# Nanobody variants against a CheY-like receiver domain

A tryptophan set in a helix is the most distinctive residue of this site, which also takes in a largely hydrophobic strand and nearby loops. The target is the CheY-like receiver domain of an alphaproteobacterial response regulator, and the binder is a 120-residue nanobody. All structures and binding outcomes here are computed predictions, not measurements.

Target sequence: MSDGVVLIVEDETMILLDLESALEEAGFQVVGVRNAAEALAAFDPDPTRFKAVLTDIRLGPGQSGWEIARHLRRSNSTIPVVYMSGDSAVHWGAEGVPNSIMITKPFFLPQIITAVSQLLNARQAPETHI

Starting nanobody: EVQLVESGGGLVQPGGSLTLSCAASGFTSDINITAWYRQAPGKKRELVAGIDSGGKTYYDDSVKGRFTISRDNAKNSVYLQMNSLRAEDTAVYYCARFELRGGLWEIPVWGQGTLVTVSS

A model of the two together, with the target as the first chain:
């Protein structure tokens, strides 16, 4: 049983509900938000509250998932980050925070669980990539 | 073992041309992307161009019309043709390879980099 809280940032309601359900079934507590402003409002009061963030890249008006992840890493430098993207992985090489995982849409929900679990297992001694 | 080896960097005058090569070995995934990034001293690494296994190409706006990415599957190599070079193109250029495996993109493998200097 996981005791971590996962922050989910996803502007499409049906996708957000599916992600929340899948992570809850896997034993995580979740906080789902729809945009960057809500994500930062949930995170900034207690940067250690969340064990991981799962974020879509394109979130409509406001900051992107790239910017959200960079912001979170300034206060929680090793927070596990999983990106969900409809775009090519080439942008991950330039924009992604170190030691993150990228999942391309469309995805299967078990891939999300695998990605989060992988990063949580690795967090104890994160390695830096170029 | 997996490897990427860049070559083709050097010193060139403004307006000149260079071709960079990225030779890949040891990679097994049918779904992949190879891309070039560059990093000048004191600046963030930025995407230059990329090409996926389906042939789709990606270019940063600053290089569109001047740079062309291509691949040769028989040689397992990706090339970046750089024309009309400018001083601001001076950087270390890195190739990176992304492979999709089990539904997840693996952490990219990076080459060691090749220096391109554009100066008069």

Numbering is sequential along each chain, not an antibody scheme, and residues are the binder's unless marked as the target's. Initially, framework residues Y37, R45, L47 and W110 meet the target helix around V90 and G93, while CDR3 reaches across target W92 to the strand. Each variant is built on the running best, beginning with this design.

## 1. Y58->T and F98->Q

Y58 in CDR2 rests against target S88 and V90, and F98 in CDR3 covers target A89, W92 and G93. Predicted binding with Y58->T and F98->Q worsens sharply, and no reliable pose emerges. Losing two aromatic rings probably uncovers much of the helix.

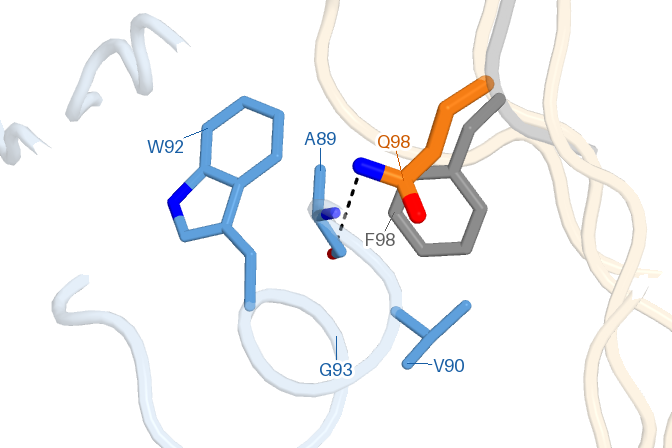
F98->Q beside target A89, V90, W92 and G93, with the old side chain gray, the new one orange and target residues blue. Only one of the repeated predictions is pictured each time, with dashes for its possible hydrogen bonds; some don't hold up in repeat predictions, and the text doesn't count them.

## 2. I33->W and Y58->H

I33 in CDR1 touches target A89, and Y58 meets target S88 and V90. Per the model, I33->W with Y58->H probably impairs recognition severely. The nanobody has no dependable placement, and either crowding by tryptophan or loss of the tyrosine could be responsible.

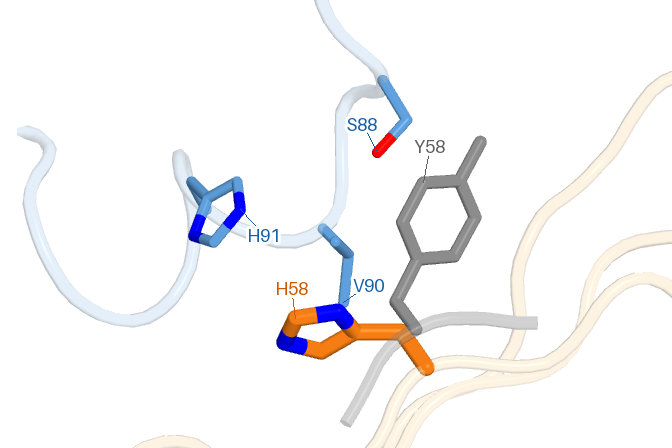
Y58->H beside target S88, V90 and H91.

## 3. F98->R and I107->P

Within CDR3, F98 lies against the target helix, while I107 only grazes target W92. The variant with F98->R and I107->P behaves as a badly compromised binder in the prediction, without a settled pose. A charge on this nonpolar patch is a plausible cause, though the edits are not separated.

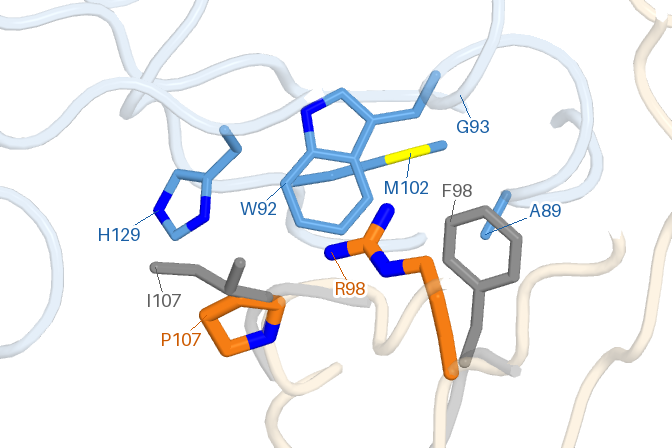
F98->R and I107->P, overlaid on the earlier pose near target A89, W92 and G93.

## 4. Y58->E and I107->P

Y58->E replaces the ring against target S88 and V90, and I107->P returns at the edge of target W92. Predicted binding improves, and both edits enter the running best. E58 hydrogen-bonds to target H91, while P107 still only grazes target W92. The new bond may explain the gain, although proline could also stiffen CDR3.

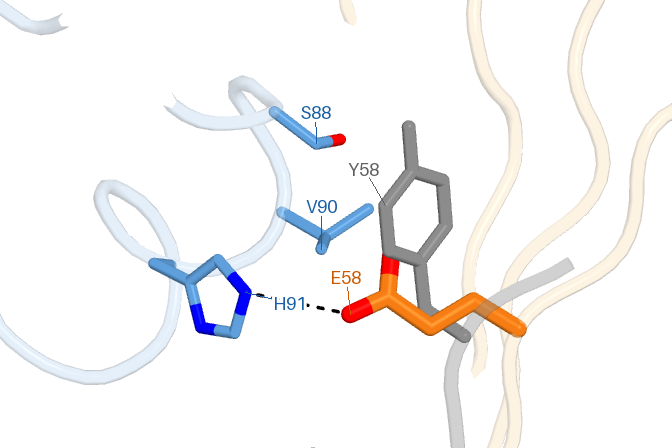
Y58->E beside target S88, V90 and H91.

## 5. F98->Y and P108->T

F98 now contacts target A89, V90, W92 and G93, and P108 in CDR3 sits against target W92. Per the model, F98->Y with P108->T probably impairs recognition greatly. No credible pose remains. The patch may lack room for tyrosine's hydroxyl, or the loop may need its proline.

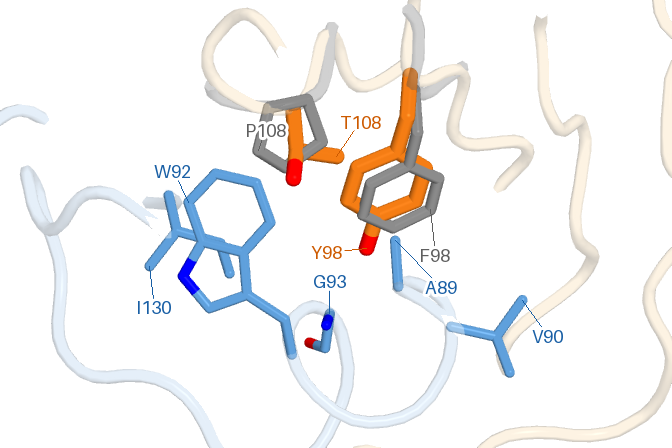
F98->Y and P108->T, overlaid on the earlier pose near target A89, V90, W92 and G93.

## 6. R101->E and P108->R

R101 in CDR3 has no lasting target contact, whereas P108 leans on target W92. The variant with R101->E and P108->R is modelled as a much poorer binder, with an uncertain placement. Arginine beside the target's indole ring is the likelier culprit, since that edit replaces a contact residue.

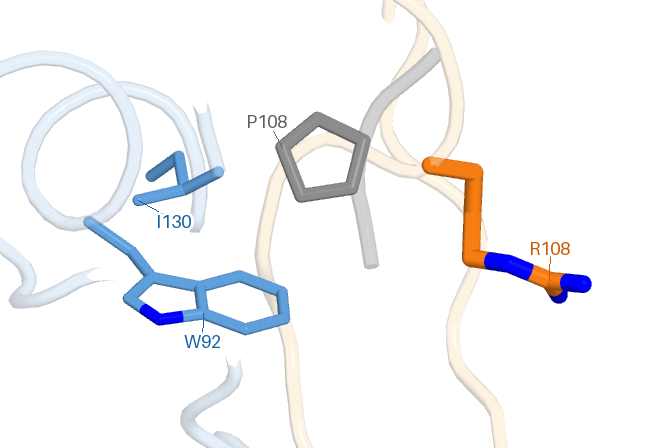
P108->R, overlaid on the earlier pose near target W92 and I130.

## 7. P108->L

P108->L alone exchanges the ring against target W92 for a larger nonpolar side chain. Computed binding worsens. L108 only brushes target W92 and G93, suggesting that hydrophobicity cannot replace proline's compact shape or backbone restraint.

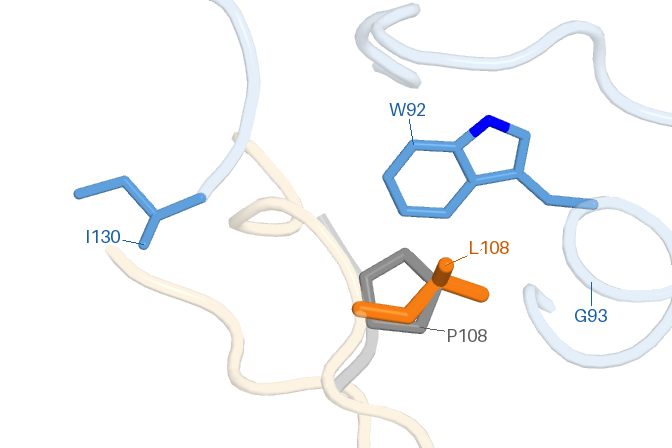
P108->L beside target W92, G93 and I130.

## 8. G103->T

G103 in CDR3 hydrogen-bonds through its backbone to target Q111. Per the model, G103->T probably enhances recognition, and it is carried forward. T103 keeps that bond, adds a side-chain bond to target Q111, pairs backbones with target T104, and nestles against target T104 and F108. Binder L104 also gains contact with target I101. Threonine's hydroxyl and its preference for extended backbones plausibly help fasten the loop along the strand.

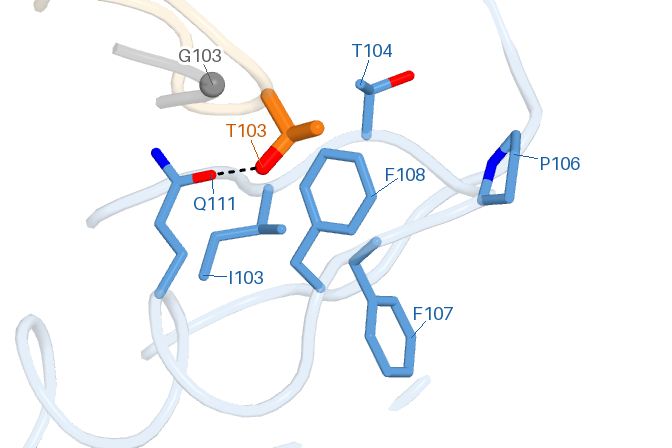
G103->T beside target T104, F108 and Q111.

## 9. F98->T and L104->D

F98 covers the target helix, and L104 in CDR3 lies on target I101 and I103. The variant with F98->T and L104->D behaves as a severely compromised binder in the model, which finds no convincing pose. Both edits put small polar groups against nonpolar surfaces, so either could account for the loss.

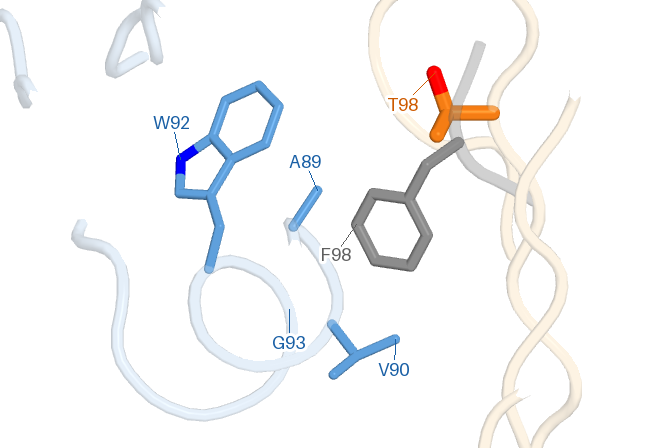
F98->T, overlaid on the earlier pose near target A89, V90, W92 and G93.

## 10. W105->I and P108->W

W105 in CDR3 spans target A89, W92 and M102, pairing backbones with the last, and P108 adjoins target W92. Predicted binding with W105->I and P108->W worsens greatly, leaving the pose unresolved. Isoleucine may be too small to bridge helix and strand, and tryptophan too large for proline's place.

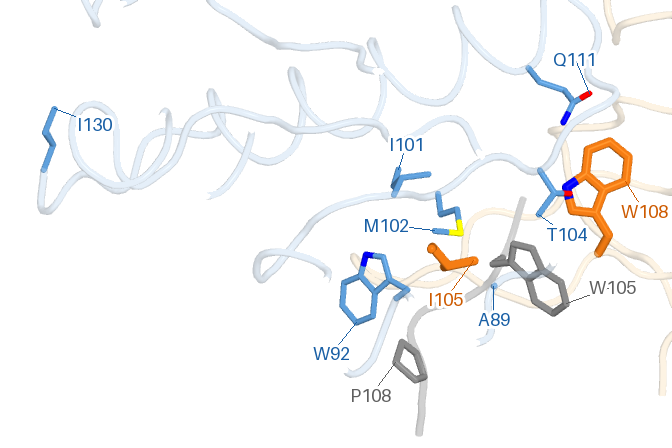
W105->I and P108->W beside target A89, W92 and M102.

## 11. I33->A and R101->T

I33 now only skims target S88, A89 and V90, and R101 brushes target Q111. Per the model, I33->A with R101->T probably enhances recognition, and both join the running best. A33 scarcely reaches target V90 and T101 has no regular partner, but E58 gains packing against target V90 and H91. Trimming peripheral bulk may let the nanobody seat better, though neither edit can be credited alone.

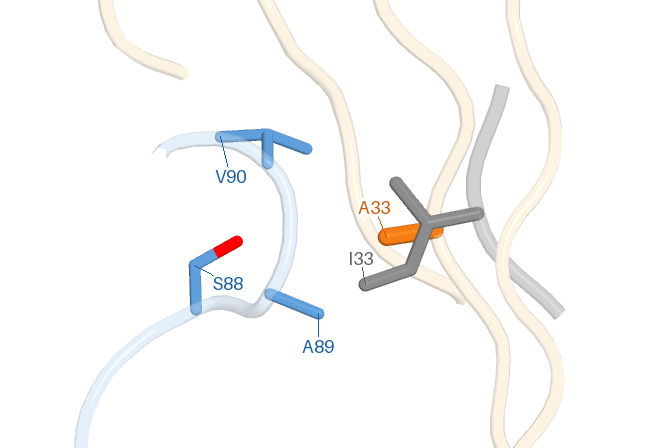
I33->A beside target S88, A89 and V90.

## 12. E58->Y and T103->G

E58 touches target V90 and hydrogen-bonds to target H91, while T103 engages target T104, F107 and Q111. The variant with E58->Y and T103->G is predicted to be a weaker binder. Y58 touches target H91 without the hydrogen bond, and G103 retains only the backbone pairing with target T104. Binder G102 picks up a backbone bond to target Q111 and binder L104 meets target I103, apparently without making up the loss.

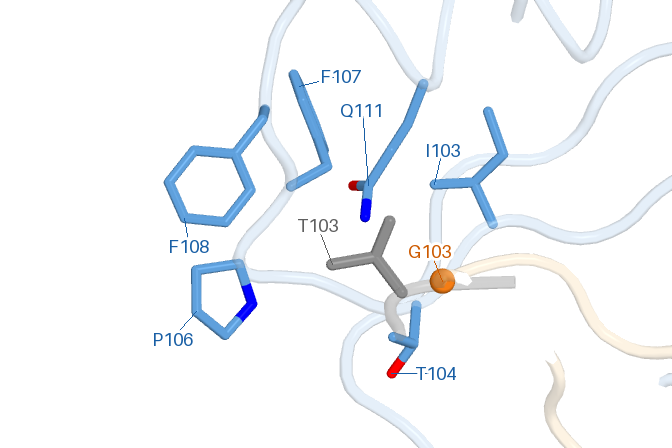
T103->G beside target T104, F107 and Q111.

## 13. E58->Y and W105->F

E58->Y again removes the acid beside target H91, while W105->F shrinks the ring spanning target A89, W92 and M102. Modelled binding worsens drastically, with no trustworthy pose. Because variant 12 stays docked with Y58, suspicion falls on the loss of tryptophan's broad ring.

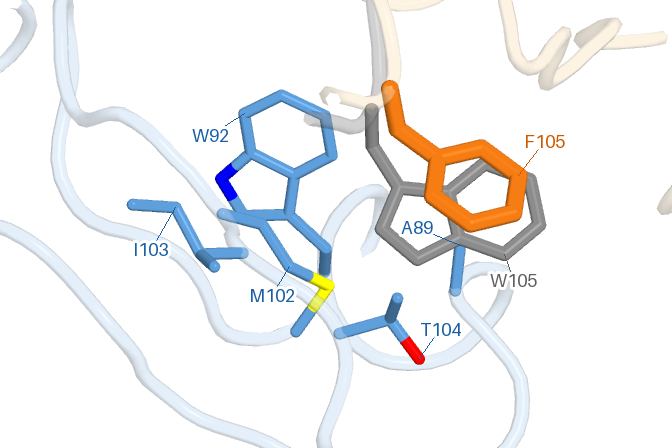
W105->F, overlaid on the earlier pose near target A89, W92 and M102.

## 14. P108->D

P108->D puts an acid where proline meets target W92. Per the model, this edit probably impairs recognition severely. No clear pose survives, likely because burying a carboxylate against the indole is costly and the loop loses proline's restraint.

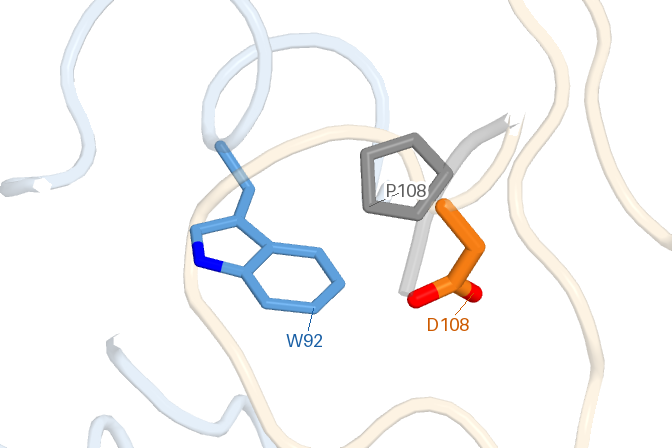
P108->D, overlaid on the earlier pose near target W92.

## 15. E58->Q

E58->Q keeps the size of the side chain against target V90 and H91 but removes its charge. The variant behaves as a far poorer binder in the prediction. The pose changes, with Q58 against target F108, L109 and P110 and bonded to that leucine's backbone. The carboxylate may help orient the nanobody, but the contacts do not explain why neutral tyrosine is better tolerated.

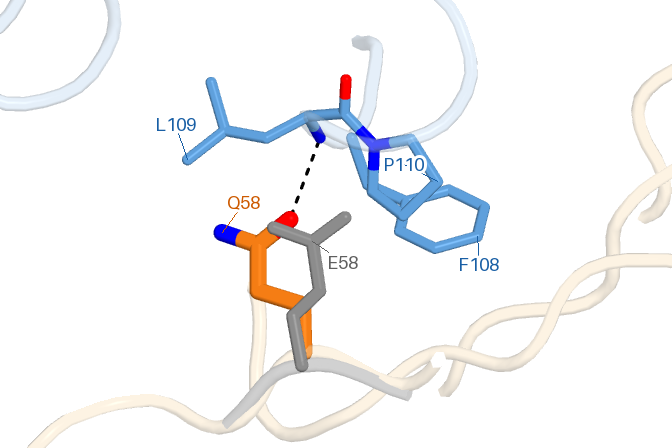
E58->Q near target F108, L109 and P110, with the earlier binder overlaid on the variant's pose.

## 16. T103->M

T103 pairs backbones with target T104, touches target F107 and hydrogen-bonds to target Q111. Predicted binding with T103->M holds, and the running best keeps threonine. M103 loses the side-chain hydrogen bond but preserves the backbone pairing and lies against target F107 and Q111, so the hydroxyl appears dispensable.

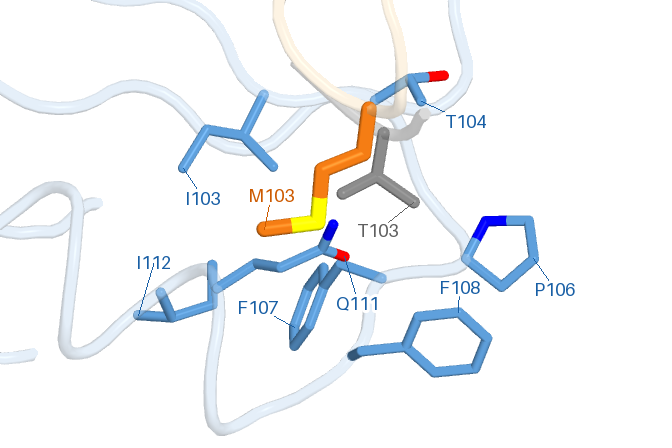
T103->M beside target T104, F107 and Q111.

## 17. T101->P

T101 sits in CDR3 without a consistent target contact. Per the model, T101->P probably impairs recognition. P101 is equally unengaged, but T103 loses its contact with target F107 and its hydrogen bond to target Q111, although L104 gains contact with target I103. Proline may bend the loop away from its better fit.

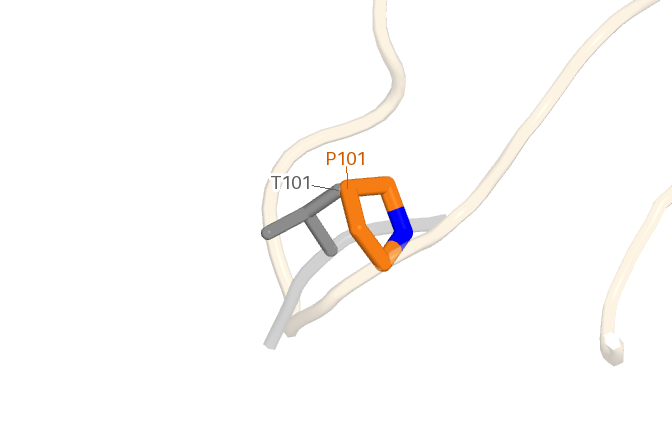
T101->P, with no target residue near enough to be drawn.

## 18. A35->R

A35 in CDR1 sets its methyl group against target V90. Variant A35->R behaves as a heavily compromised binder in the model, with no reliable placement. A long, charged side chain probably cannot fit this close nonpolar contact.

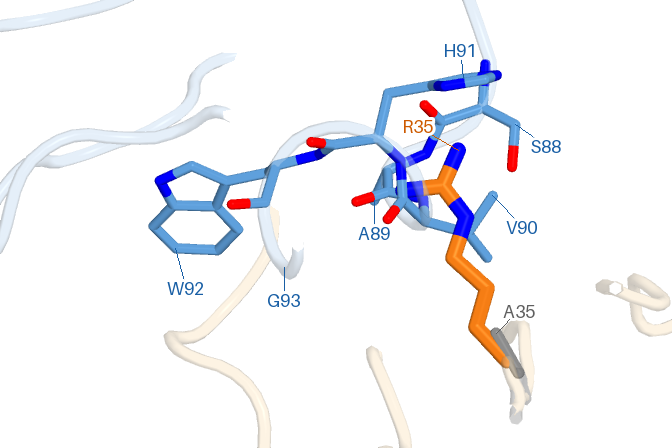
A35->R, overlaid on the earlier pose near target S88 through G93.

## The best design and what the target favors

Variant 11 is the overall best, carrying I33->A, Y58->E, R101->T, G103->T and I107->P. Its predicted binding is far better than the start's, and its interface is modelled with confidence.

Final nanobody: EVQLVESGGGLVQPGGSLTLSCAASGFTSDINATAWYRQAPGKKRELVAGIDSGGKTEYDDSVKGRFTISRDNAKNSVYLQMNSLRAEDTAVYYCARFELTGTLWEPPVWGQGTLVTVSS

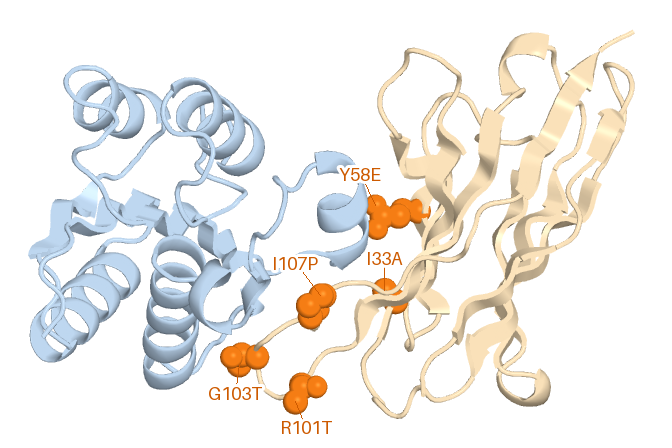
The whole final complex, with the target pale blue, the binder pale orange and side chains that differ from the start as orange spheres.

The predictions favor a close nonpolar fit around target W92, supplied by F98, W105 and P108. Single edits support proline at 108, while the case for the two aromatics rests on paired edits. Along the same helix, they favor small A35 against target V90 and glutamate at 58 beside target H91. Y37 and R45, never varied, hydrogen-bond to the helix backbone.

At the strand, the model prefers threonine or methionine to glycine at binder position 103, combining backbone pairing to target T104 with packing against target F107 and Q111. Smaller residues at binder positions 33 and 101 are favored as a pair. The edits to avoid, on these predictions, are arginine at 35, glutamine at 58, proline at 101, and replacements of the three rings surrounding target W92.